A nanobody against a Thiofilum diphosphokinase

A site that mixes acidic, basic and nonpolar side chains poses a problem of compensation: each charge that a binder strips of water needs a new partner, and each nonpolar patch needs a matching shape. Such a site was presented by 2-amino-4-hydroxy-6-hydroxymethyldihydropteridine diphosphokinase from Thiofilum, an enzyme of folate biosynthesis. All structures and binding effects described here were computed, and none was measured.

Target sequence: MDENVERHLVYIGLGSNLGDSVTILRSALATLRSHSAIDTLRVSRLYRSKPIGPQNQPDYWNAVASFYTTLTPEVVLALLLAIEKQQGRERESSVRWGARTLDLDILLYEQCIMSTATLTIPHPYLTARAFVVYPLLDLDPKLVLPTGEALTNYLPSLQEQASTLEISAFTL

Starting nanobody: EVKLVESGGGLVQPGGSLRLSCAASGSIFILKYMGWYRQTPGKQRDLVADILFTGDPDYGDSVKGRFTISRDNTKNTVYLQMNSLKPEDTAVYYCYGRLPRFGSYWGQGTQVTVSS

Computed backbone of the complex, before any changes:
Amino acid sequence: MDENVERHLVYIGLGSNLGDSVTILRSALATLRSHSAIDTLRVSRLYRSKPIGPQNQPDYWNAVASFYTTLTPEVVLALLLAIEKQQGRERESSVRWGARTLDLDILLYEQCIMSTATLTIPHPYLTARAFVVYPLLDLDPKLVLPTGEALTNYLPSLQEQASTLEISAFTL
Amino acid sequence: EVKLVESGGGLVQPGGSLRLSCAASGSIFILKYMGWYRQTPGKQRDLVADILFTGDPDYGDSVKGRFTISRDNTKNTVYLQMNSLKPEDTAVYYCYGRLPRFGSYWGQGTQVTVSS
Repeated sequence: MDENVERHLVYIGLGSNLGDSVTILRSALATLRSHSAIDTLRVSRLYRSKPIGPQNQPDYWNAVASFYTTLTPEVVLALLLAIEKQQGRERESSVRWGARTLDLDILLYEQCIMSTATLTIPHPYLTARAFVVYPLLDLDPKLVLPTGEALTNYLPSLQEQASTLEISAFTL
Repeated sequence: EVKLVESGGGLVQPGGSLRLSCAASGSIFILKYMGWYRQTPGKQRDLVADILFTGDPDYGDSVKGRFTISRDNTKNTVYLQMNSLKPEDTAVYYCYGRLPRFGSYWGQGTQVTVSS
């Protein structure tokens, strides 16, 4: 064991609102679990919610995963984008050929606070969306943000969104 | 609130060129994907090209080598340079944007007609 190699706890969001979303999310998770740089992958319950944008489109299936890695935030992002490119485009639908079916985002990377042209950590939506907060609390009910604030402090402001958030019977 | 506005369509002879542009307004975030789909009557919208916010493009098979997609994140704008146009490229071209969890956004469409 190399004691000088530091592992970082990462939380990512997974979303899909086109195609066979449960299978797509399971496939993305299998790819992550098999990656040599990813250790101890855990996944939340699966949630269903309305899209934030235009309502004339399918509901989202949402989950959060956590894992440990030695990869930097930028390399984690590159890995997630590669998975989206490989696994997240519809090629068989008669409705819309080539549609993007998978969204992967970094939510948290240890206690990091950063904002670059390509990456903002913590994720900008993190505390404002029940479909992010509830799955995060599945993984760590006592989660503390890089600001020092408990994530549960945001639950009162999310009550209305939570009332429309559905926990799926499907297991990831 | 996010609005996509296309421009640059029109009538062109086979072998000619057109450049489409699409500006997004009303988003405080850079759209993760921007791009173009096209549709002929009675068919679904098919991918022409999309481009990741990092600049990594992807193309439909029928346009590879002829079309070039690019984007300017400071203007939240995507461009499609269409060269060596064929009658088969005749379609309504829709600007497309995607932001995770918000889903997909569509423009009103612009007609491209390739005909002598």

Residues are numbered sequentially along each chain, not by an antibody scheme. Each round made substitutions in the parent, the best design up to that point, and was judged against it. Substitutions were carried forward only when a variant became the new parent.

Round 1 changed binder Leu99, a CDR3 residue that only grazed target Tyr60, to Asp. Predicted affinity was much lower. Asp99 formed a salt bridge with target Arg129, but binder Arg101 lost its contacts with target Ile52 and Tyr60, suggesting that the new ion pair disturbed the loop.

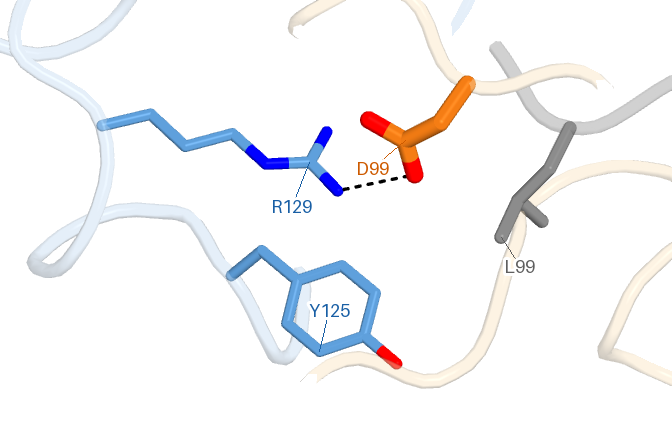
Leu99 to Asp near target Tyr125 and Arg129, with the old side chain gray, the new one orange and target residues blue. The close-ups each come from a single predicted structure, whose polar contacts are dashed; a bond that most other predictions lack is treated as absent in the text.

In round 2, binder Tyr105, which lay against target Gly53 and Pro54, was changed to Lys. The result was a far lower predicted affinity. Lysine merely brushed target Gln55, and its flexible chain was probably a poor replacement for a ring resting on proline.

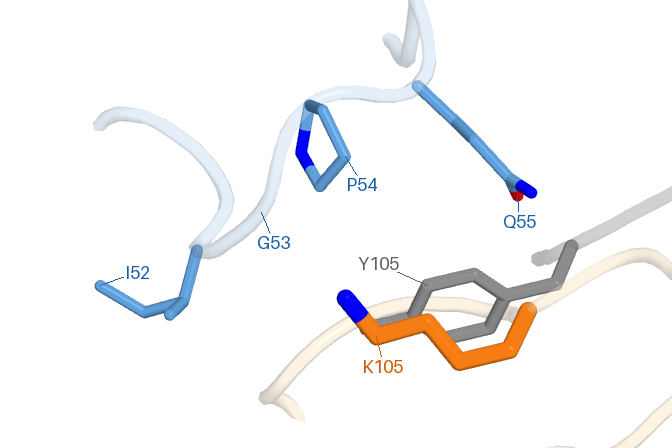
Tyr105 to Lys, with target Ile52, Gly53, Pro54 and Gln55.

Round 3 took binder Ser104, whose backbone hydrogen-bonded to target Gln57, to Tyr. Predicted affinity was about the same. Tyrosine kept that bond and reached target Leu18 and the backbone of target Arg100, additions that brought no evident benefit.

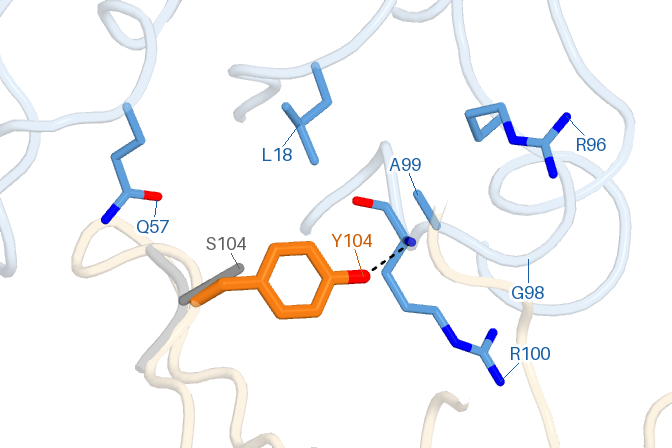
Ser104 to Tyr, with target Leu18, Gln57 and Arg100.

Round 4 combined Leu99 to Glu, Arg101 to Asn and Ser104 to Gly in CDR3. Arg101 had been the most engaged of these, pairing with target Asp105 and contacting Ile52, Tyr60, Asn62 and Phe131. Predicted affinity fell sharply. The binder shifted, setting Asn101 against target Gly13 and Asp105, and Glu99 against target Tyr125. Loss of the arginine's network may have contributed, though the substitutions were not separated.

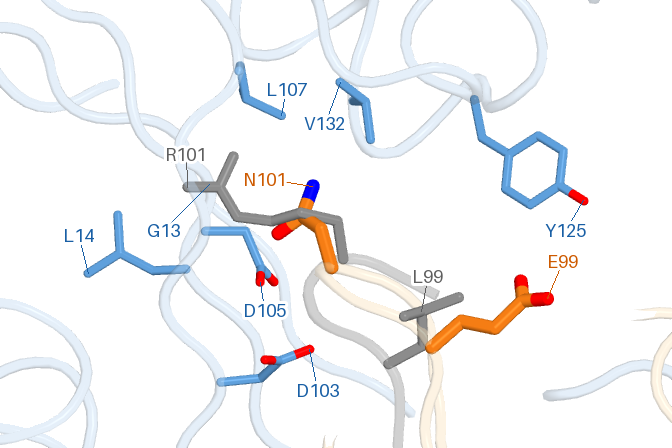
Arg101 to Asn and Leu99 to Glu near target Gly13, Asp105 and Tyr125, with the parent laid onto the new pose.

Round 5 paired Tyr33 to Met in CDR1 with Phe102 to Ile in CDR3. Tyr33 had hydrogen-bonded to target Glu84 and leaned on Arg100, while Phe102 had covered target Ile52, Gly53 and Tyr125. Little changed in predicted affinity. The Glu84 bond disappeared, but both replacements retained much of the packing, which apparently sufficed.

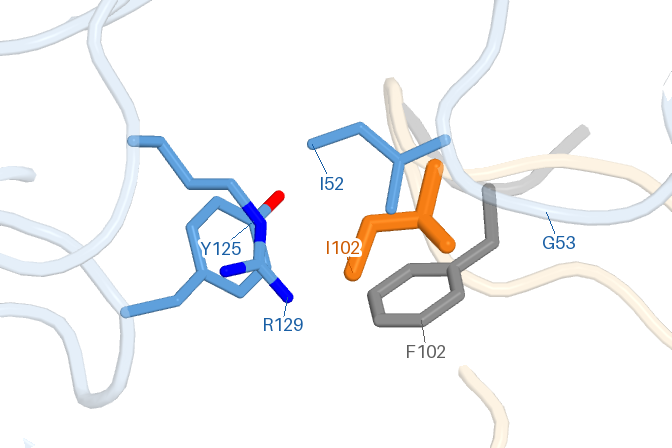
Phe102 to Ile, with target Ile52, Gly53, Tyr125 and Arg129.

In round 6, binder Tyr33 to Lys and Arg101 to Phe replaced partners of target Glu84 and Asp105, respectively. Predicted affinity was far lower. The variant could not be placed reliably on the target, so no contacts could explain the loss.

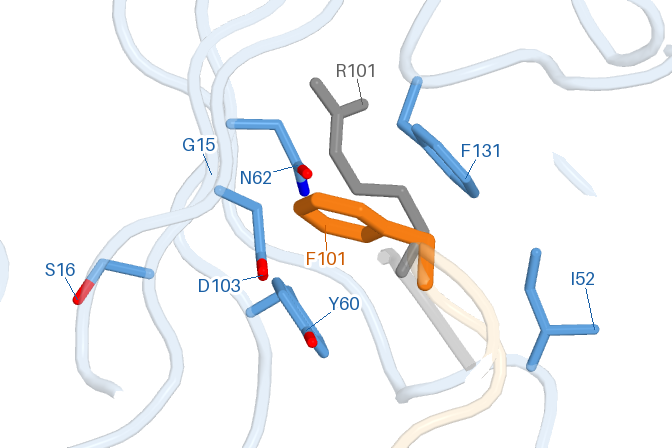
Arg101 to Phe, laid onto the parent's pose, near target Ile52, Tyr60, Asn62 and Phe131.

Round 7 changed only binder Tyr33 to Asn, removing the ring beside target Glu84 and Arg100. This gave a lower predicted affinity. Asn33 made no lasting contact, and binder Asp50 lost its salt bridge to target Arg89. Given the earlier tolerance of methionine, reach and nonpolar bulk probably mattered more here than hydrogen bonding.

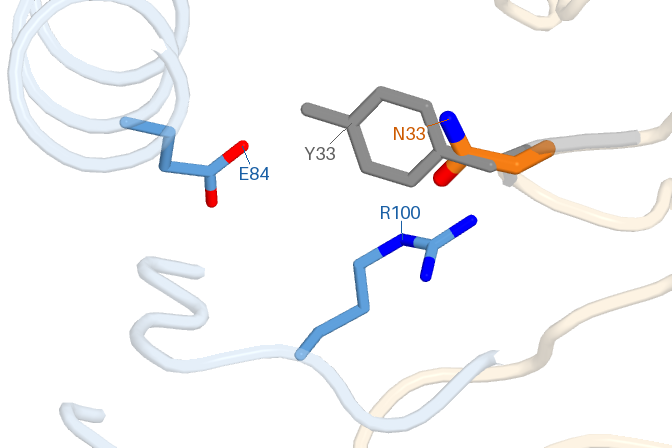
Tyr33 to Asn, with target Glu84 and Arg100.

Round 8 introduced Leu99 to Asp, Pro100 to Gly and Arg101 to Ile in CDR3. The leucine had grazed target Tyr60, the proline had rested on Asp103 and Asp105, and the arginine had paired with Asp105. Predicted affinity was higher, and the variant became the parent. Ile101 packed against target Gly13, Leu14 and both aspartates, Asp99 hydrogen-bonded to target His123, and binder Phe102 left target Ile52. Since Asp99 alone had been harmful, the loop probably rearranged as a unit, perhaps helped by glycine's flexibility.

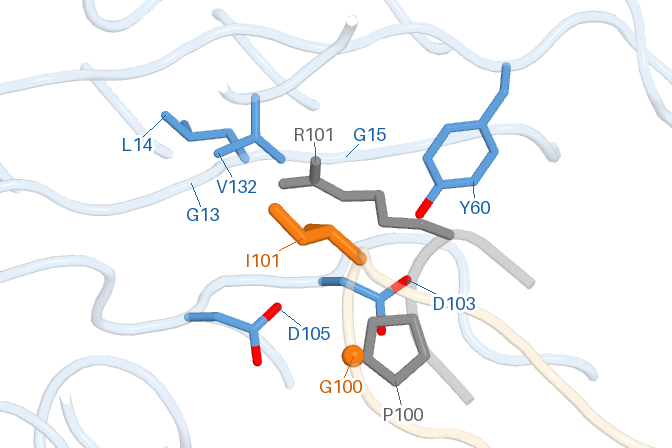
Arg101 to Ile and Pro100 to Gly, with target Gly13, Leu14, Asp103 and Asp105.

In round 9, CDR2 residue Phe53, which touched target Leu77 and Thr118, was changed to Val. Predicted affinity stayed roughly level. Valine kept only the Thr118 contact, a loss possibly offset by a new salt bridge from binder Lys32 to target Asp103.

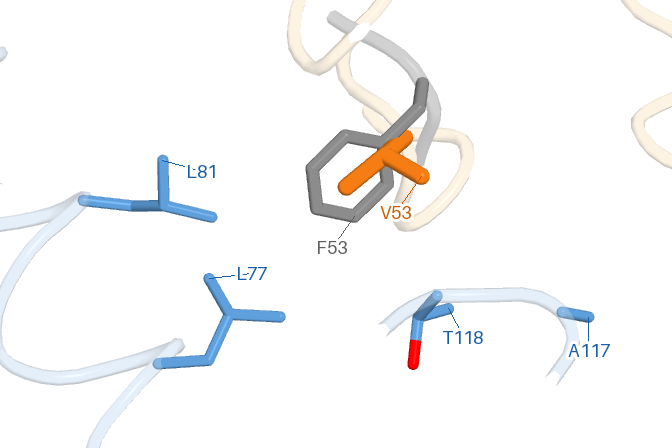
Phe53 to Val, with target Leu77, Leu81, Ala117 and Thr118.

Round 10 joined binder Leu52 to Ser with Ser104 to Asp. Leu52 had touched target Leu81, whereas Ser104 by now had no stable partner. The variant showed higher predicted affinity and became the parent. Ser52 made no persistent contact, but Asp104 formed a salt bridge with target Arg96. That arginine lay near binder Arg98, so the acid may also have eased repulsion, although neither substitution was tested alone.

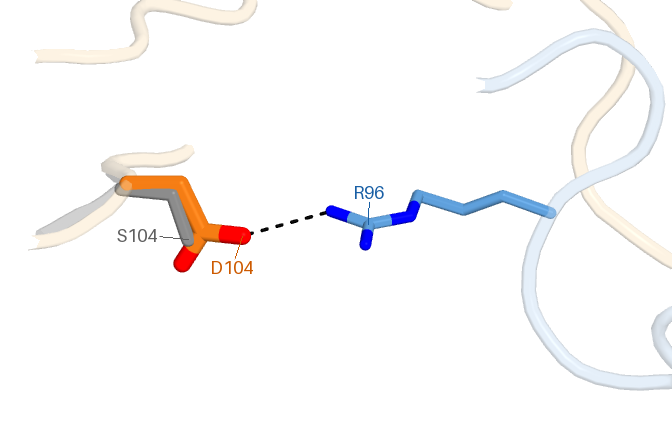
Ser104 to Asp, with target Arg96.

Round 11 changed binder Phe53, still against target Leu77 and Thr118, to Tyr. There was no clear change in predicted affinity. The ring kept both contacts and added target Leu81, and the hydroxyl found no hydrogen-bond partner on the target.

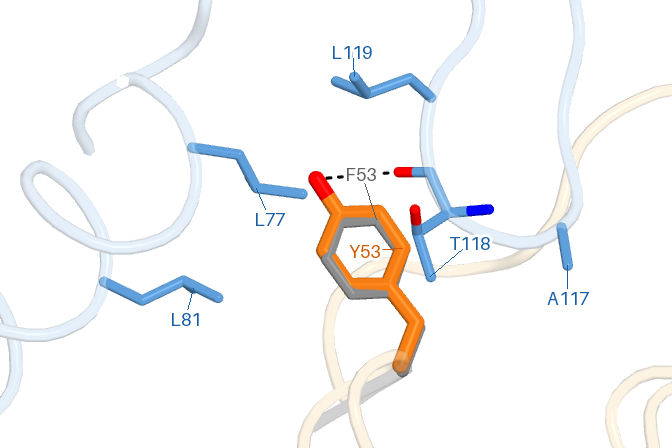
Phe53 to Tyr, with target Leu77, Leu81 and Thr118.

Round 12 combined binder Asp50 to Glu and Tyr96 to Lys. The aspartate had bridged target Arg89 and Arg100, and the tyrosine had hydrogen-bonded to target Arg96. Predicted affinity dropped. Glu50 preserved both salt bridges, but Lys96 found no partner, and binder Arg45 lost its backbone bond to target Trp97. Either a positive charge near arginines or the longer acid could have been responsible.

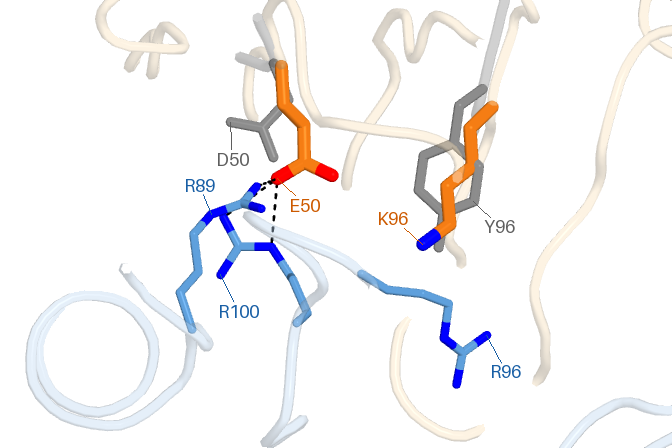
Asp50 to Glu and Tyr96 to Lys, with target Arg89, Arg96 and Arg100.

Round 13 made binder Phe29 to Tyr, Tyr33 to Lys and Asp56 to Gly. On the target, these had respectively touched His123 through Tyr125, Glu84 and Arg100, and Lys85. A much lower predicted affinity followed. Tyr29 kept part of its packing, but Lys33 and Gly56 were disengaged, and the binder shifted, losing framework contacts with target Trp97. Removing a salt bridge and a packed ring together plausibly loosened this side of the interface.

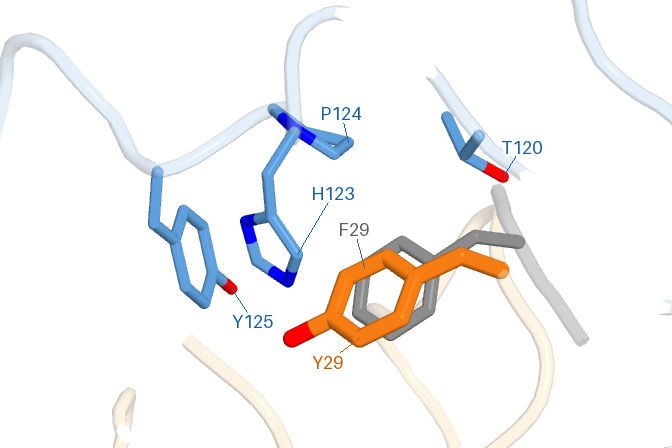
Phe29 to Tyr, with target Thr120, His123, Pro124 and Tyr125.

Round 14 repeated binder Phe53 to Val at target Leu77 and Thr118, now in a parent carrying Ser52 and Asp104. Predicted affinity rose, and this variant became the parent. Valine held both contacts, while binder Lys32, Tyr33 and Ser52 closed onto target Leu81. The same substitution had been neutral beside Leu52, so shrinking both neighbors may have allowed a closer approach to the target helix.

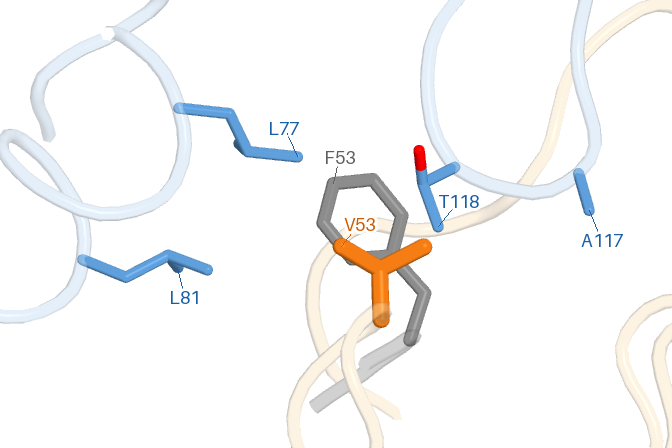
Phe53 to Val, shown with target Leu77, Leu81, Ala117 and Thr118.

In round 15, binder Gly100, in only light contact with target Asp103 and Asp105, was changed to Tyr. Predicted affinity was lower. The ring packed widely, including against target Tyr60 and Phe131, and hydrogen-bonded to Asn62. However, binder Ile101 lost target Gly13 and Leu14, and binder Asp99 approached the like charge of target Asp105. Filling the space seemingly cost more than it gained.

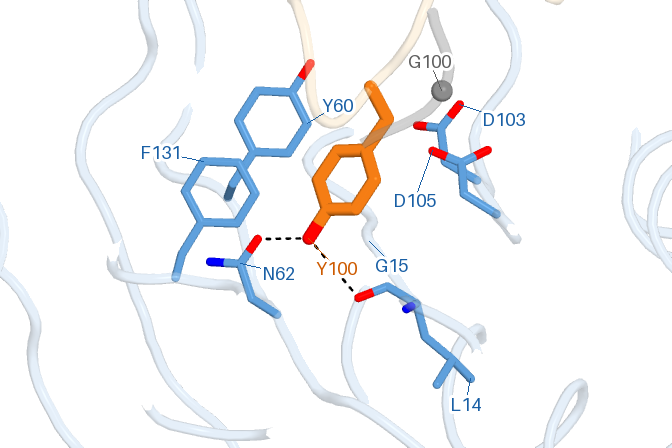
Gly100 to Tyr, with target Leu14, Tyr60, Asn62, Asp105 and Phe131.

Round 16 paired binder Gly100 to Leu with Phe102 to Asn. Unlike the lightly engaged glycine, Phe102 now nestled among target Leu107, His123, Tyr125, Leu126, Arg129 and Val132. The pair lowered predicted affinity. Leu100 touched target Asp105, Asn102 lay instead against target Tyr60 and Phe131, and binder Ile101 again lost target Leu14. Vacating a largely nonpolar pocket and crowding the loop were both plausible causes.

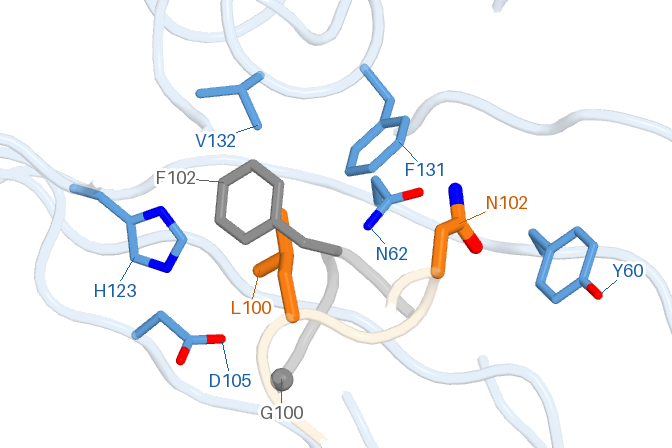
Phe102 to Asn and Gly100 to Leu near target Tyr60, Asp105, His123 and Phe131, with the parent laid onto the new pose.

Round 17 changed binder Phe29, which spanned target Thr120, His123, Pro124 and Tyr125, to Val. Predicted affinity was essentially unchanged, and the parent was retained. Valine gave up only Tyr125, suggesting that a smaller nonpolar group could serve this patch.

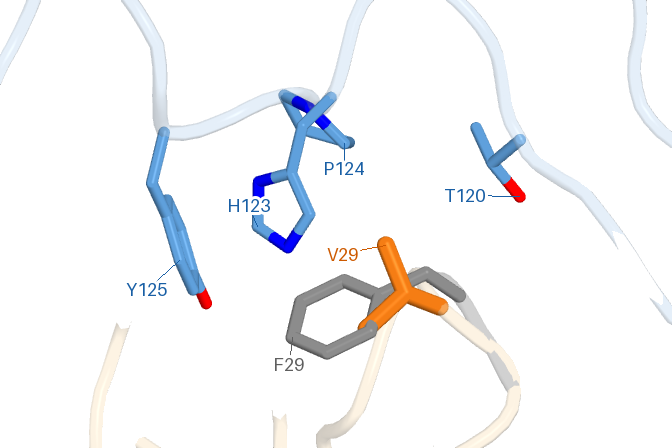
Phe29 to Val, with target Thr120, His123, Pro124 and Tyr125.

The best design was that of round 14, carrying Leu52 to Ser, Phe53 to Val, Leu99 to Asp, Pro100 to Gly, Arg101 to Ile and Ser104 to Asp. Its predicted affinity was far higher than that of the starting nanobody, and its interface was modelled with confidence.

Final sequence: EVKLVESGGGLVQPGGSLRLSCAASGSIFILKYMGWYRQTPGKQRDLVADISVTGDPDYGDSVKGRFTISRDNTKNTVYLQMNSLKPEDTAVYYCYGRDGIFGDYWGQGTQVTVSS

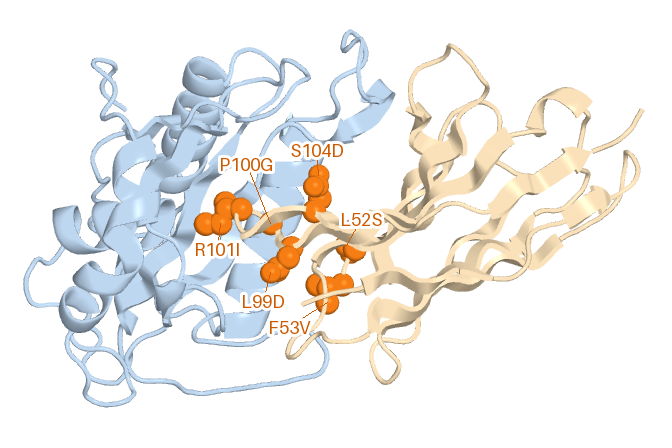
The final complex, with the target pale blue, the binder pale orange and side chains that differ from the start as orange spheres.

Overall, the predictions favored a CDR3 with Asp99, Gly100 and Ile101 taken together: an acid at target His123, a small flexible residue, and a branched nonpolar group against the target strands. Phe102 filled the adjoining pocket. Binder acids at 50, 56, 58 and 104 met target Lys85, Arg89, Arg96 and Arg100, while binder Lys32 paired with target Glu84 and Asp105, and the framework backbone at 45 and 47 held target Trp97. Small residues at binder 52 and 53 were favored in combination, along with a long, uncharged packing residue at 33 and a nonpolar one at 29.

The predictions disfavored bulk at binder position 100, a short polar residue at 33, lysine in place of Tyr105, and Asp99 without its accompanying loop changes. Lysine at 33 or 96, glycine at 56 and asparagine at 102 also warranted caution, although each was seen only alongside other substitutions.